The surface covered by this nanobody lies on TupC, the ATP-binding protein of a tungstate uptake system from Peptoclostridium acidaminophilum. It comprises several strands, part of a helix and a tail ending in two phenylalanines.

Target sequence: MQITVSNLKKSYGGSTVLDVESLTFESGKITGIIGPNGAGKTTLLNIISGIDMDFEGDVEYSGSDYSEVKRDITMVFQKGGLLKRSVFENIAYPLKLRGTDKNEIQQTVVELMRHLGIEELSSKKAHKLSGGETQRVALARALAIKPRALLLDEPTASIDPEYMETIEKCIVDYNRKSKATILIITHSMDQARRLCDNIVFLESGRVGEADGFF

Starting nanobody: DVQLVESGGGLVQPGGSLRLSCAASGFTSSIKVMGWFRQAPGKEREFIGAIVTGGNFTYYAVSEKGRFTISRDNSKNTLYLQMNSLRPEDTAVYYCAAGNNGAISRNGDSYNYWGQGTLVTVSS

Predicted complex (target, then binder):
Amino acid sequence: MQITVSNLKKSYGGSTVLDVESLTFESGKITGIIGPNGAGKTTLLNIISGIDMDFEGDVEYSGSDYSEVKRDITMVFQKGGLLKRSVFENIAYPLKLRGTDKNEIQQTVVELMRHLGIEELSSKKAHKLSGGETQRVALARALAIKPRALLLDEPTASIDPEYMETIEKCIVDYNRKSKATILIITHSMDQARRLCDNIVFLESGRVGEADGFF
Amino acid sequence: DVQLVESGGGLVQPGGSLRLSCAASGFTSSIKVMGWFRQAPGKEREFIGAIVTGGNFTYYAVSEKGRFTISRDNSKNTLYLQMNSLRPEDTAVYYCAAGNNGAISRNGDSYNYWGQGTLVTVSS
Repeated sequence: MQITVSNLKKSYGGSTVLDVESLTFESGKITGIIGPNGAGKTTLLNIISGIDMDFEGDVEYSGSDYSEVKRDITMVFQKGGLLKRSVFENIAYPLKLRGTDKNEIQQTVVELMRHLGIEELSSKKAHKLSGGETQRVALARALAIKPRALLLDEPTASIDPEYMETIEKCIVDYNRKSKATILIITHSMDQARRLCDNIVFLESGRVGEADGFF
Repeated sequence: DVQLVESGGGLVQPGGSLRLSCAASGFTSSIKVMGWFRQAPGKEREFIGAIVTGGNFTYYAVSEKGRFTISRDNSKNTLYLQMNSLRPEDTAVYYCAAGNNGAISRNGDSYNYWGQGTLVTVSS
């Protein structure tokens, strides 16, 4: 899924937070979105995810509108959003809504928990999880439905260092196997170098769109 | 249309320095990113680094080495690669690339324009 942004403008209370003339996120690539705090990175992801529909300009998803592809796009927020249920139930929930077979749900959820190192948490209630555990469960839930576009807002911000490689490998393995388009907000240049095929630098709501290069 | 022409390649001894130039001409106002790649004989093309329009943001694939620096001269529409402390392993054809998309591509697939390359040979 290629994602193209055209003449995108977003303002809050008269203050412009995004002004992107043109930007393409290549299909099947992992793209890192980097830049200073307040550059508009989360706002851009909120618009691409369809959470924020109050903007000027256009966002296209392989030439289609959001309404045609919304089920193929999934965002994982920096902070939680888990139901007051077990880890297993949280990861299984979107599959149950789609009417997935019980045996397939069991296999999919167990594989994701194993891949993300959360098998031991399966019956634990989500409200008792650490921030890092919550993020791993949220990522597992997002991957369960096999999105064509996966949007990650600082997916390792709360992760203990021992699980950093596990999370990063999970993201890369998913991209390589599924050819999903992945957008990652990160503050770590080292993480961007490890994970990302492409880099977008966002500063003051802009991506290299001032006067020409020279 | 954009044309890119590299220059400054040649033979240099180990520990020496070279400055490569990439002169851009044509519709250069459409360029959002410019970068440097190299390809040694029998190897895949390797990303060195890139710079984006509208700022001083430069991204290096191997920044911890500190031997290579990308700079530009806007009055001449020219990108530079300063290479210091050269080693025999740096022997390659060096390519300049430019793209109309605001994303720095590390694999080179998203760049619209490529130069013909300039050969750098590091040998005693």

Binding was never measured, and every structure and outcome here is a computed prediction. Residues are numbered sequentially along each chain, not by an antibody scheme, and belong to the binder unless marked as the target's.

At the start, the binding loops CDR1 and CDR2, helped by the framework, gathered around target Phe213 and Phe214. In CDR3, Ile104 and Arg106 formed backbone hydrogen bonds with target Ile199 and Asp197, respectively.

## Candidate 1: Lys32 to His, Thr53 to Val

Lys32 in CDR1 formed a salt bridge with target Glu21, while Thr53 in CDR2 lay against target Gly208, Gly212 and Phe213. Together, the mutations yielded a looser predicted binder than the start and were discarded. His32 touched target Ala210 in place of the bridge, Val53 met target Glu209 and Phe214, and Ile31, Met34 and Ile51 left target Phe213. Either the lost bridge or the disturbed packing could have been responsible.

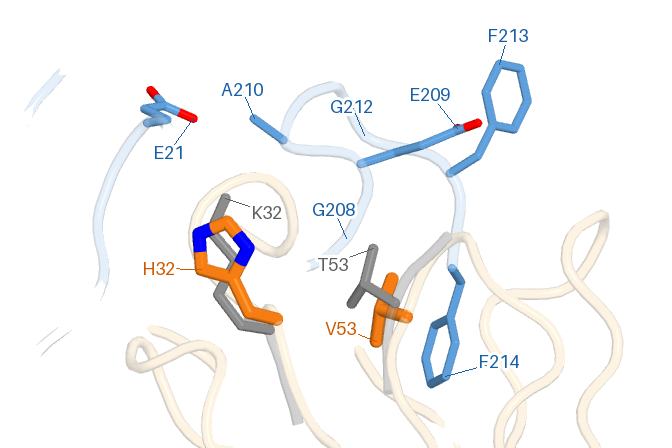
Lys32 to His and Thr53 to Val near target Glu21 and Phe213, with old side chains gray, new ones orange and target residues blue. These views use one predicted model apiece and draw its polar contacts as dashes; some don't hold up in repeat predictions, and the text doesn't count them.

## Candidate 2: Ile51 to Tyr

Ile51 in CDR2 rested against target Phe213. Tyrosine greatly weakened predicted binding, so isoleucine stayed. The new ring still touched that phenylalanine, but Ser29 and Lys32 gained bonds to the tail's backbone and Thr53 left target Gly208. The extra bulk probably forced a less favorable fit.

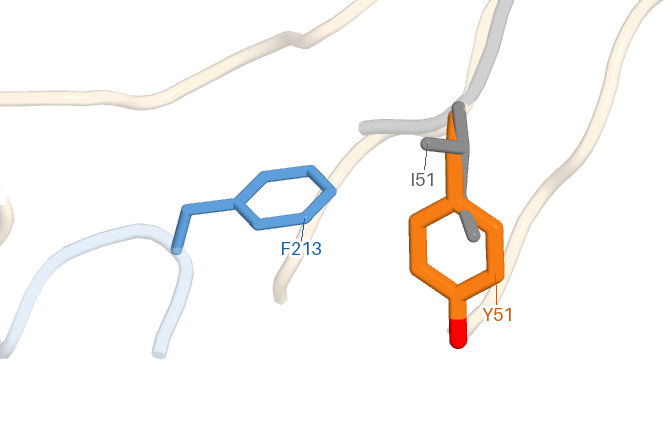
Ile51 to Tyr beside target Phe213.

## Candidate 3: Ile31 to Phe, Phe57 to Trp

Ile31 in CDR1 touched target Phe213, and Phe57 in CDR2 covered target Ile34, Met189 and Phe201. Enlarging both made for a worse predicted binder, and the start was retained. Phe31 added a backbone bond to target Phe213 and Trp57 reached target Ile199, while Arg106 lost its bond to target Arg193. Crowding was plausible, but neither mutation could be blamed alone.

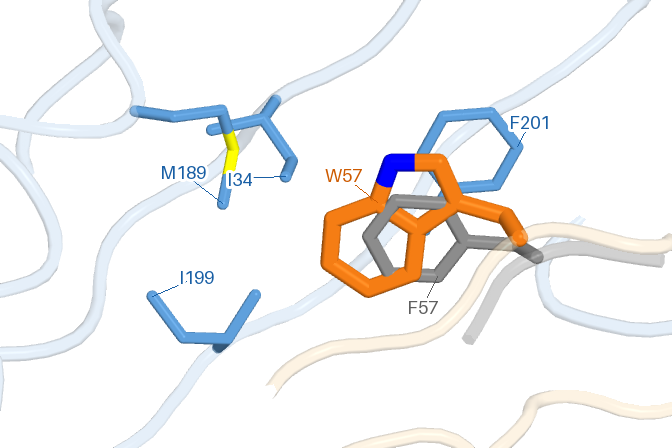
Phe57 to Trp among target Ile34, Met189, Ile199 and Phe201.

## Candidate 4: Phe57 to Asp, Arg106 to Leu

Phe57 covered its hydrophobic patch, while the Arg106 side chain bonded to the backbone of target Arg193 and Cys196. The pair yielded a binder predicted to be about equivalent to the start and was not kept. Asp57 only grazed target Phe201, whereas Leu106 kept the backbone bond to target Asp197 and reached target Ile199. A loss at one position may have offset a gain at the other.

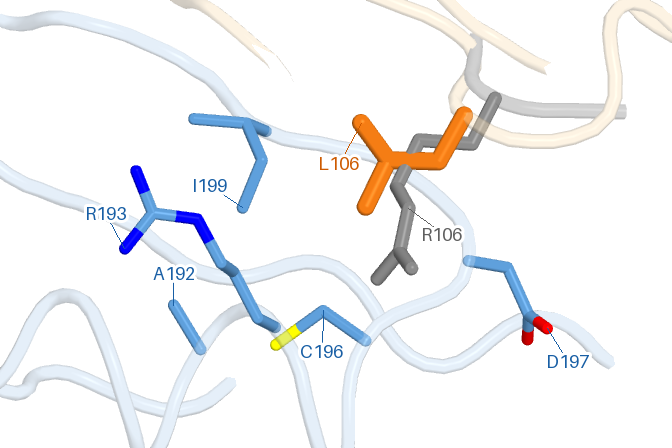
Arg106 to Leu near target Arg193, Asp197 and Ile199.

## Candidate 5: Arg106 to Met

Besides its hydrogen bonds, Arg106 leaned on target Asp197. Methionine strengthened predicted binding, giving a new best design so far. It preserved the backbone bond and lay along target Asp197, Asn198 and Ile199. A flexible, nonpolar chain apparently suited this strand edge better than a charged one, which is costly to draw out of water.

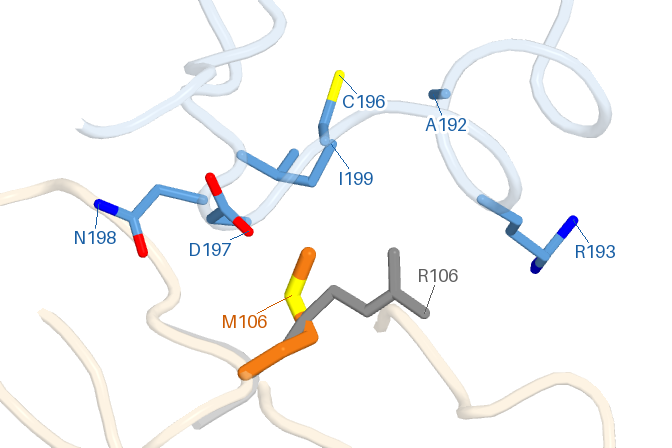
Arg106 to Met beside target Asp197, Asn198 and Ile199.

## Candidate 6: Thr53 to Val

In the Met106 design, Thr53 touched target Gly208, Glu209, Gly212 and Phe213. Valine made for an essentially unchanged predicted binder and was dropped. It formed a backbone bond with target Glu209 and stayed on target Phe213, which Ile31 and Ile51 left. This tolerance suggested that the first candidate had suffered from His32 or from the combination, although the backgrounds differed.

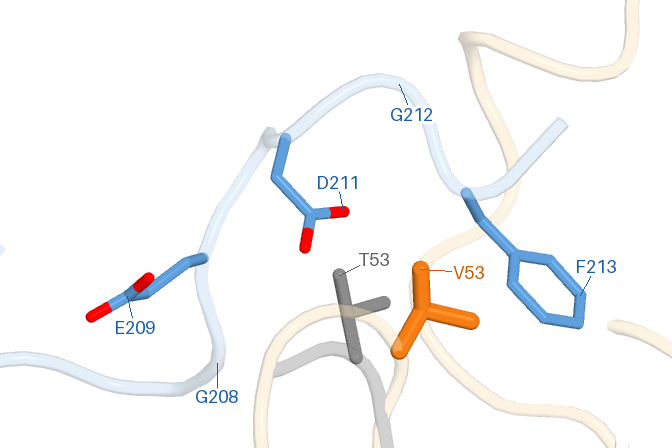
Thr53 to Val near target Glu209 and Phe213.

## Candidate 7: Gly54 to Asp

Gly54 in CDR2 only brushed target Glu209. Aspartate yielded predicted binding comparable to the best design so far and was not adopted. The binder shifted, and Ile31 and Met34 lost contact with the terminal phenylalanines. Asp54 merely skimmed target Val207 to Glu209, perhaps too lightly to contribute.

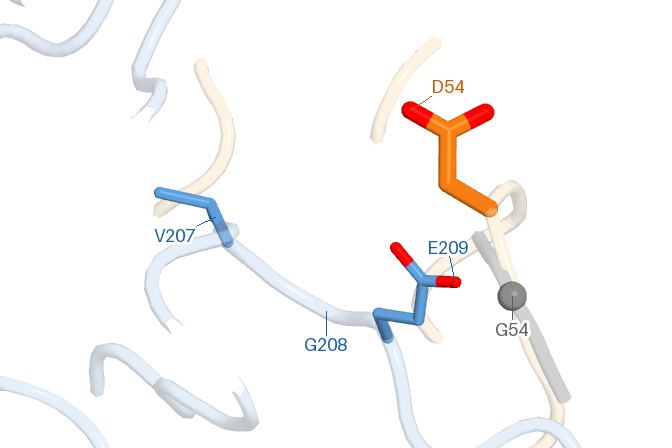
Gly54 to Asp beside target Val207, Gly208 and Glu209.

## Candidate 8: Ser110 to Tyr

Ser110 in CDR3 made faint contact with target Glu26. Tyrosine sharply weakened predicted binding and was rejected. It bonded to target Gln2 and covered target Thr24 and Glu26, but Asp109 lost its salt bridge to target Lys29 and Arg72 its bond to target Phe213. Lys65 also approached the like-charged target Arg193. Accommodating the ring probably disrupted more than it added.

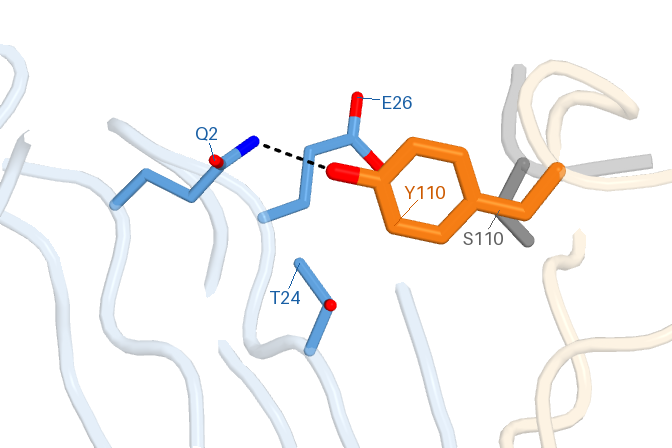
Ser110 to Tyr near target Gln2, Thr24 and Glu26.

## Candidate 9: Gly54 to Ser

Gly54 still sat at the fringe of target Glu209. Serine made for much the same predicted binder, so glycine remained. Ser54 bonded to the backbone of target Arg206 and touched target Val207 and Gly208, while Thr53 left target Gly212. The contacts did not explain why no benefit followed.

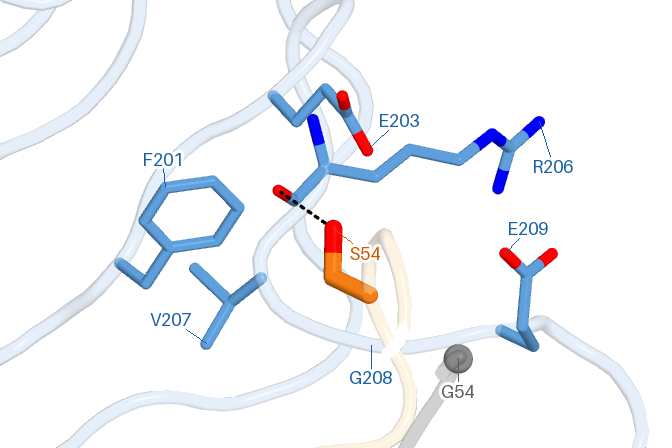
Gly54 to Ser beside target Arg206, Val207 and Gly208.

## Candidate 10: Gly102 to Ala

Gly102 in CDR3 lay just within reach of target Leu23, Ile199, Val200 and Val207. Alanine yielded a tighter predicted binder and was carried forward with Met106. Its methyl group settled against target Val207, probably filling a small hydrophobic gap, and may also have steadied the loop.

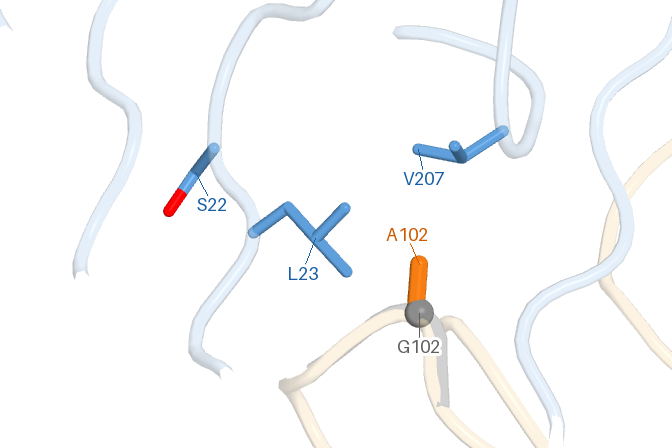
Gly102 to Ala near target Ser22, Leu23 and Val207.

## Candidate 11: Asn56 to Arg

Asn56 in CDR2 had no lasting contact with the target. Arginine left predicted binding about as it was, and the candidate was set aside. It formed salt bridges with target Glu203 and Glu209, while Thr53 and Arg72 lost packing against target Phe213. Surface salt bridges compete with water, which may have limited their value.

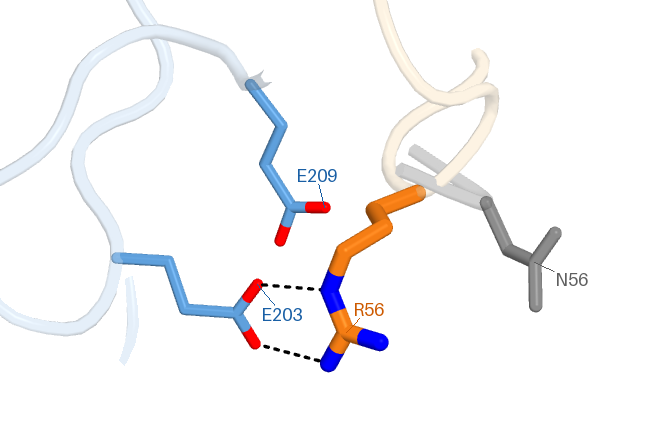
Asn56 to Arg near target Glu203 and Glu209.

## Candidate 12: Asn56 to Arg, Gly108 to Pro

Neither Asn56 nor Gly108, in CDR3, touched the target consistently. Mutating both made for a better predicted binder, which became the best design so far. Arg56 paired with target Glu203, and Ser110 gained a hydrogen bond to target Glu26, but Pro108 made no stable contact. Since arginine alone had been neutral, the proline appeared to make the difference, perhaps by stiffening CDR3 in its bound shape.

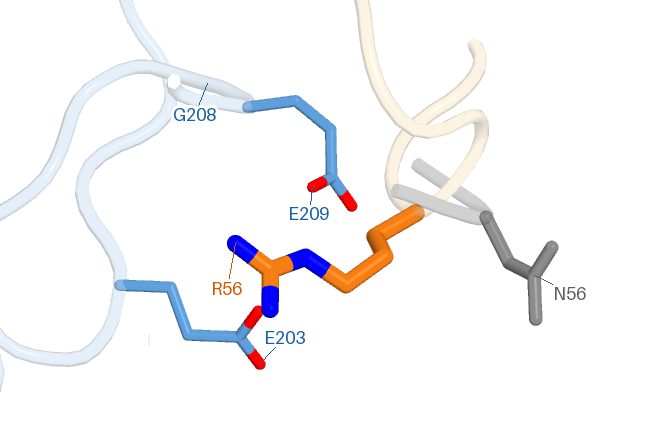
Asn56 to Arg beside target Glu203, Gly208 and Glu209.

## Candidate 13: Arg56 to Gly

Arg56 now held a salt bridge to target Glu203. Glycine yielded a binder predicted to roughly match the best design so far, which kept its arginine. The bridge disappeared, Gly56 scarcely reached target Asp211, and Lys32 paired with target Glu209. Arg56 thus seemed dispensable, supporting Pro108 as the source of the preceding gain.

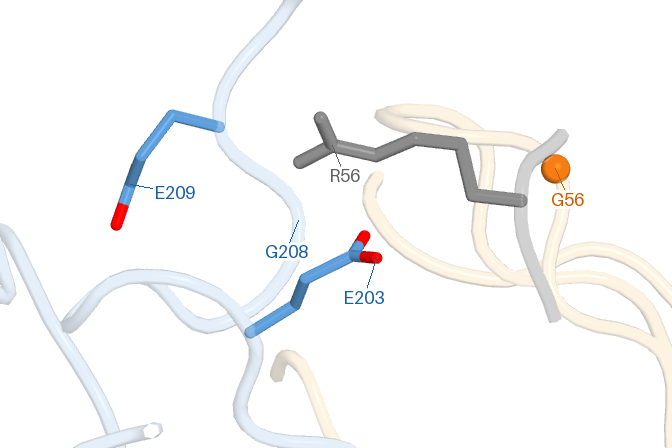
Arg56 to Gly near target Glu203, Gly208 and Glu209.

## Candidate 14: Met34 to Ala

Met34 in CDR1 touched target Phe213 and Phe214. Shortening it left predicted binding largely unaltered, and methionine was retained. Ala34 contacted only target Phe214, which Ile31 and Leu79 now met too. The tail may have resettled to compensate for the missing bulk.

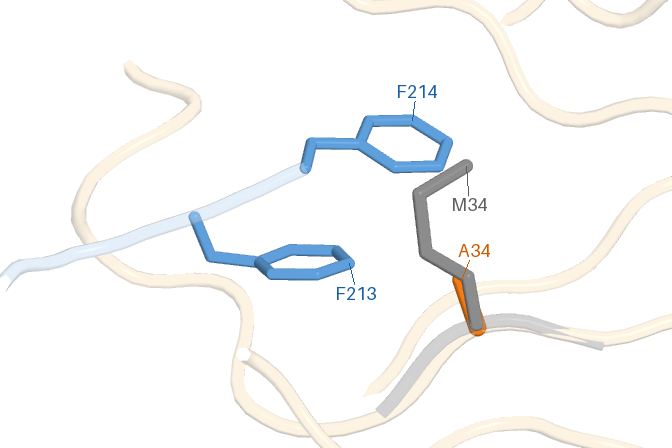
Met34 to Ala beside target Phe213 and Phe214.

## Candidate 15: Thr53 to Asn

Thr53 lay along the tail and bonded to the backbone of target Gly212 and Phe213. Asparagine made for a similar predicted binder and was not kept. It bonded instead to the backbone of target Glu209 and Asp211 while still touching target Phe213, apparently an even exchange.

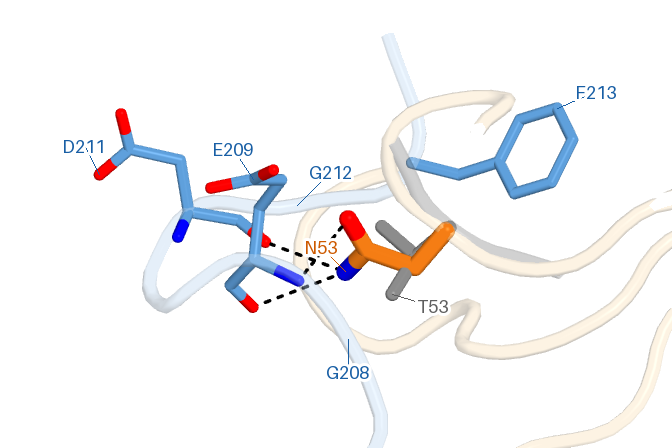
Thr53 to Asn near target Glu209, Asp211 and Phe213.

## What the target wants from a binder

The best design overall was candidate 12, carrying Asn56 to Arg, Gly102 to Ala, Arg106 to Met and Gly108 to Pro. It was predicted to bind far better than the start, and its interface was modelled with confidence.

Final nanobody: DVQLVESGGGLVQPGGSLRLSCAASGFTSSIKVMGWFRQAPGKEREFIGAIVTGGRFTYYAVSEKGRFTISRDNSKNTLYLQMNSLRPEDTAVYYCAAGNNAAISMNPDSYNYWGQGTLVTVSS

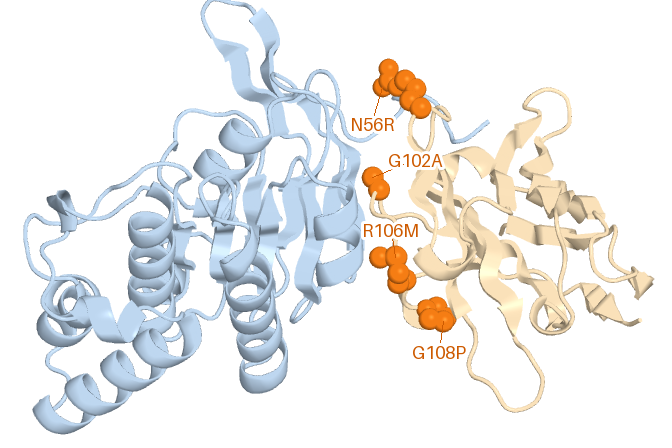
The final complex, with the target pale blue, the binder pale orange and side chains that differ from the start as orange spheres.

In the models, Ile31, Met34, Ile51, Thr53 and Arg72 held the target's terminal phenylalanines, and Phe57 and Tyr59 covered the patch around target Met189. Residues 104 to 106 ran along target Asp197 to Ile199.

The predictions favor a flexible hydrophobic side chain at binder position 106, a small nonpolar one at 102 and proline at 108. Positions 34, 53, 54 and 56 tolerated the single mutations tried, and new polar contacts there brought no clear gain. The predictions argue strongly against tyrosine at 51 or 110 and, less certainly, against replacing Lys32 or enlarging 31 and 57 together. They favor modest side chains that preserve the surrounding contacts over larger rings that disturb them.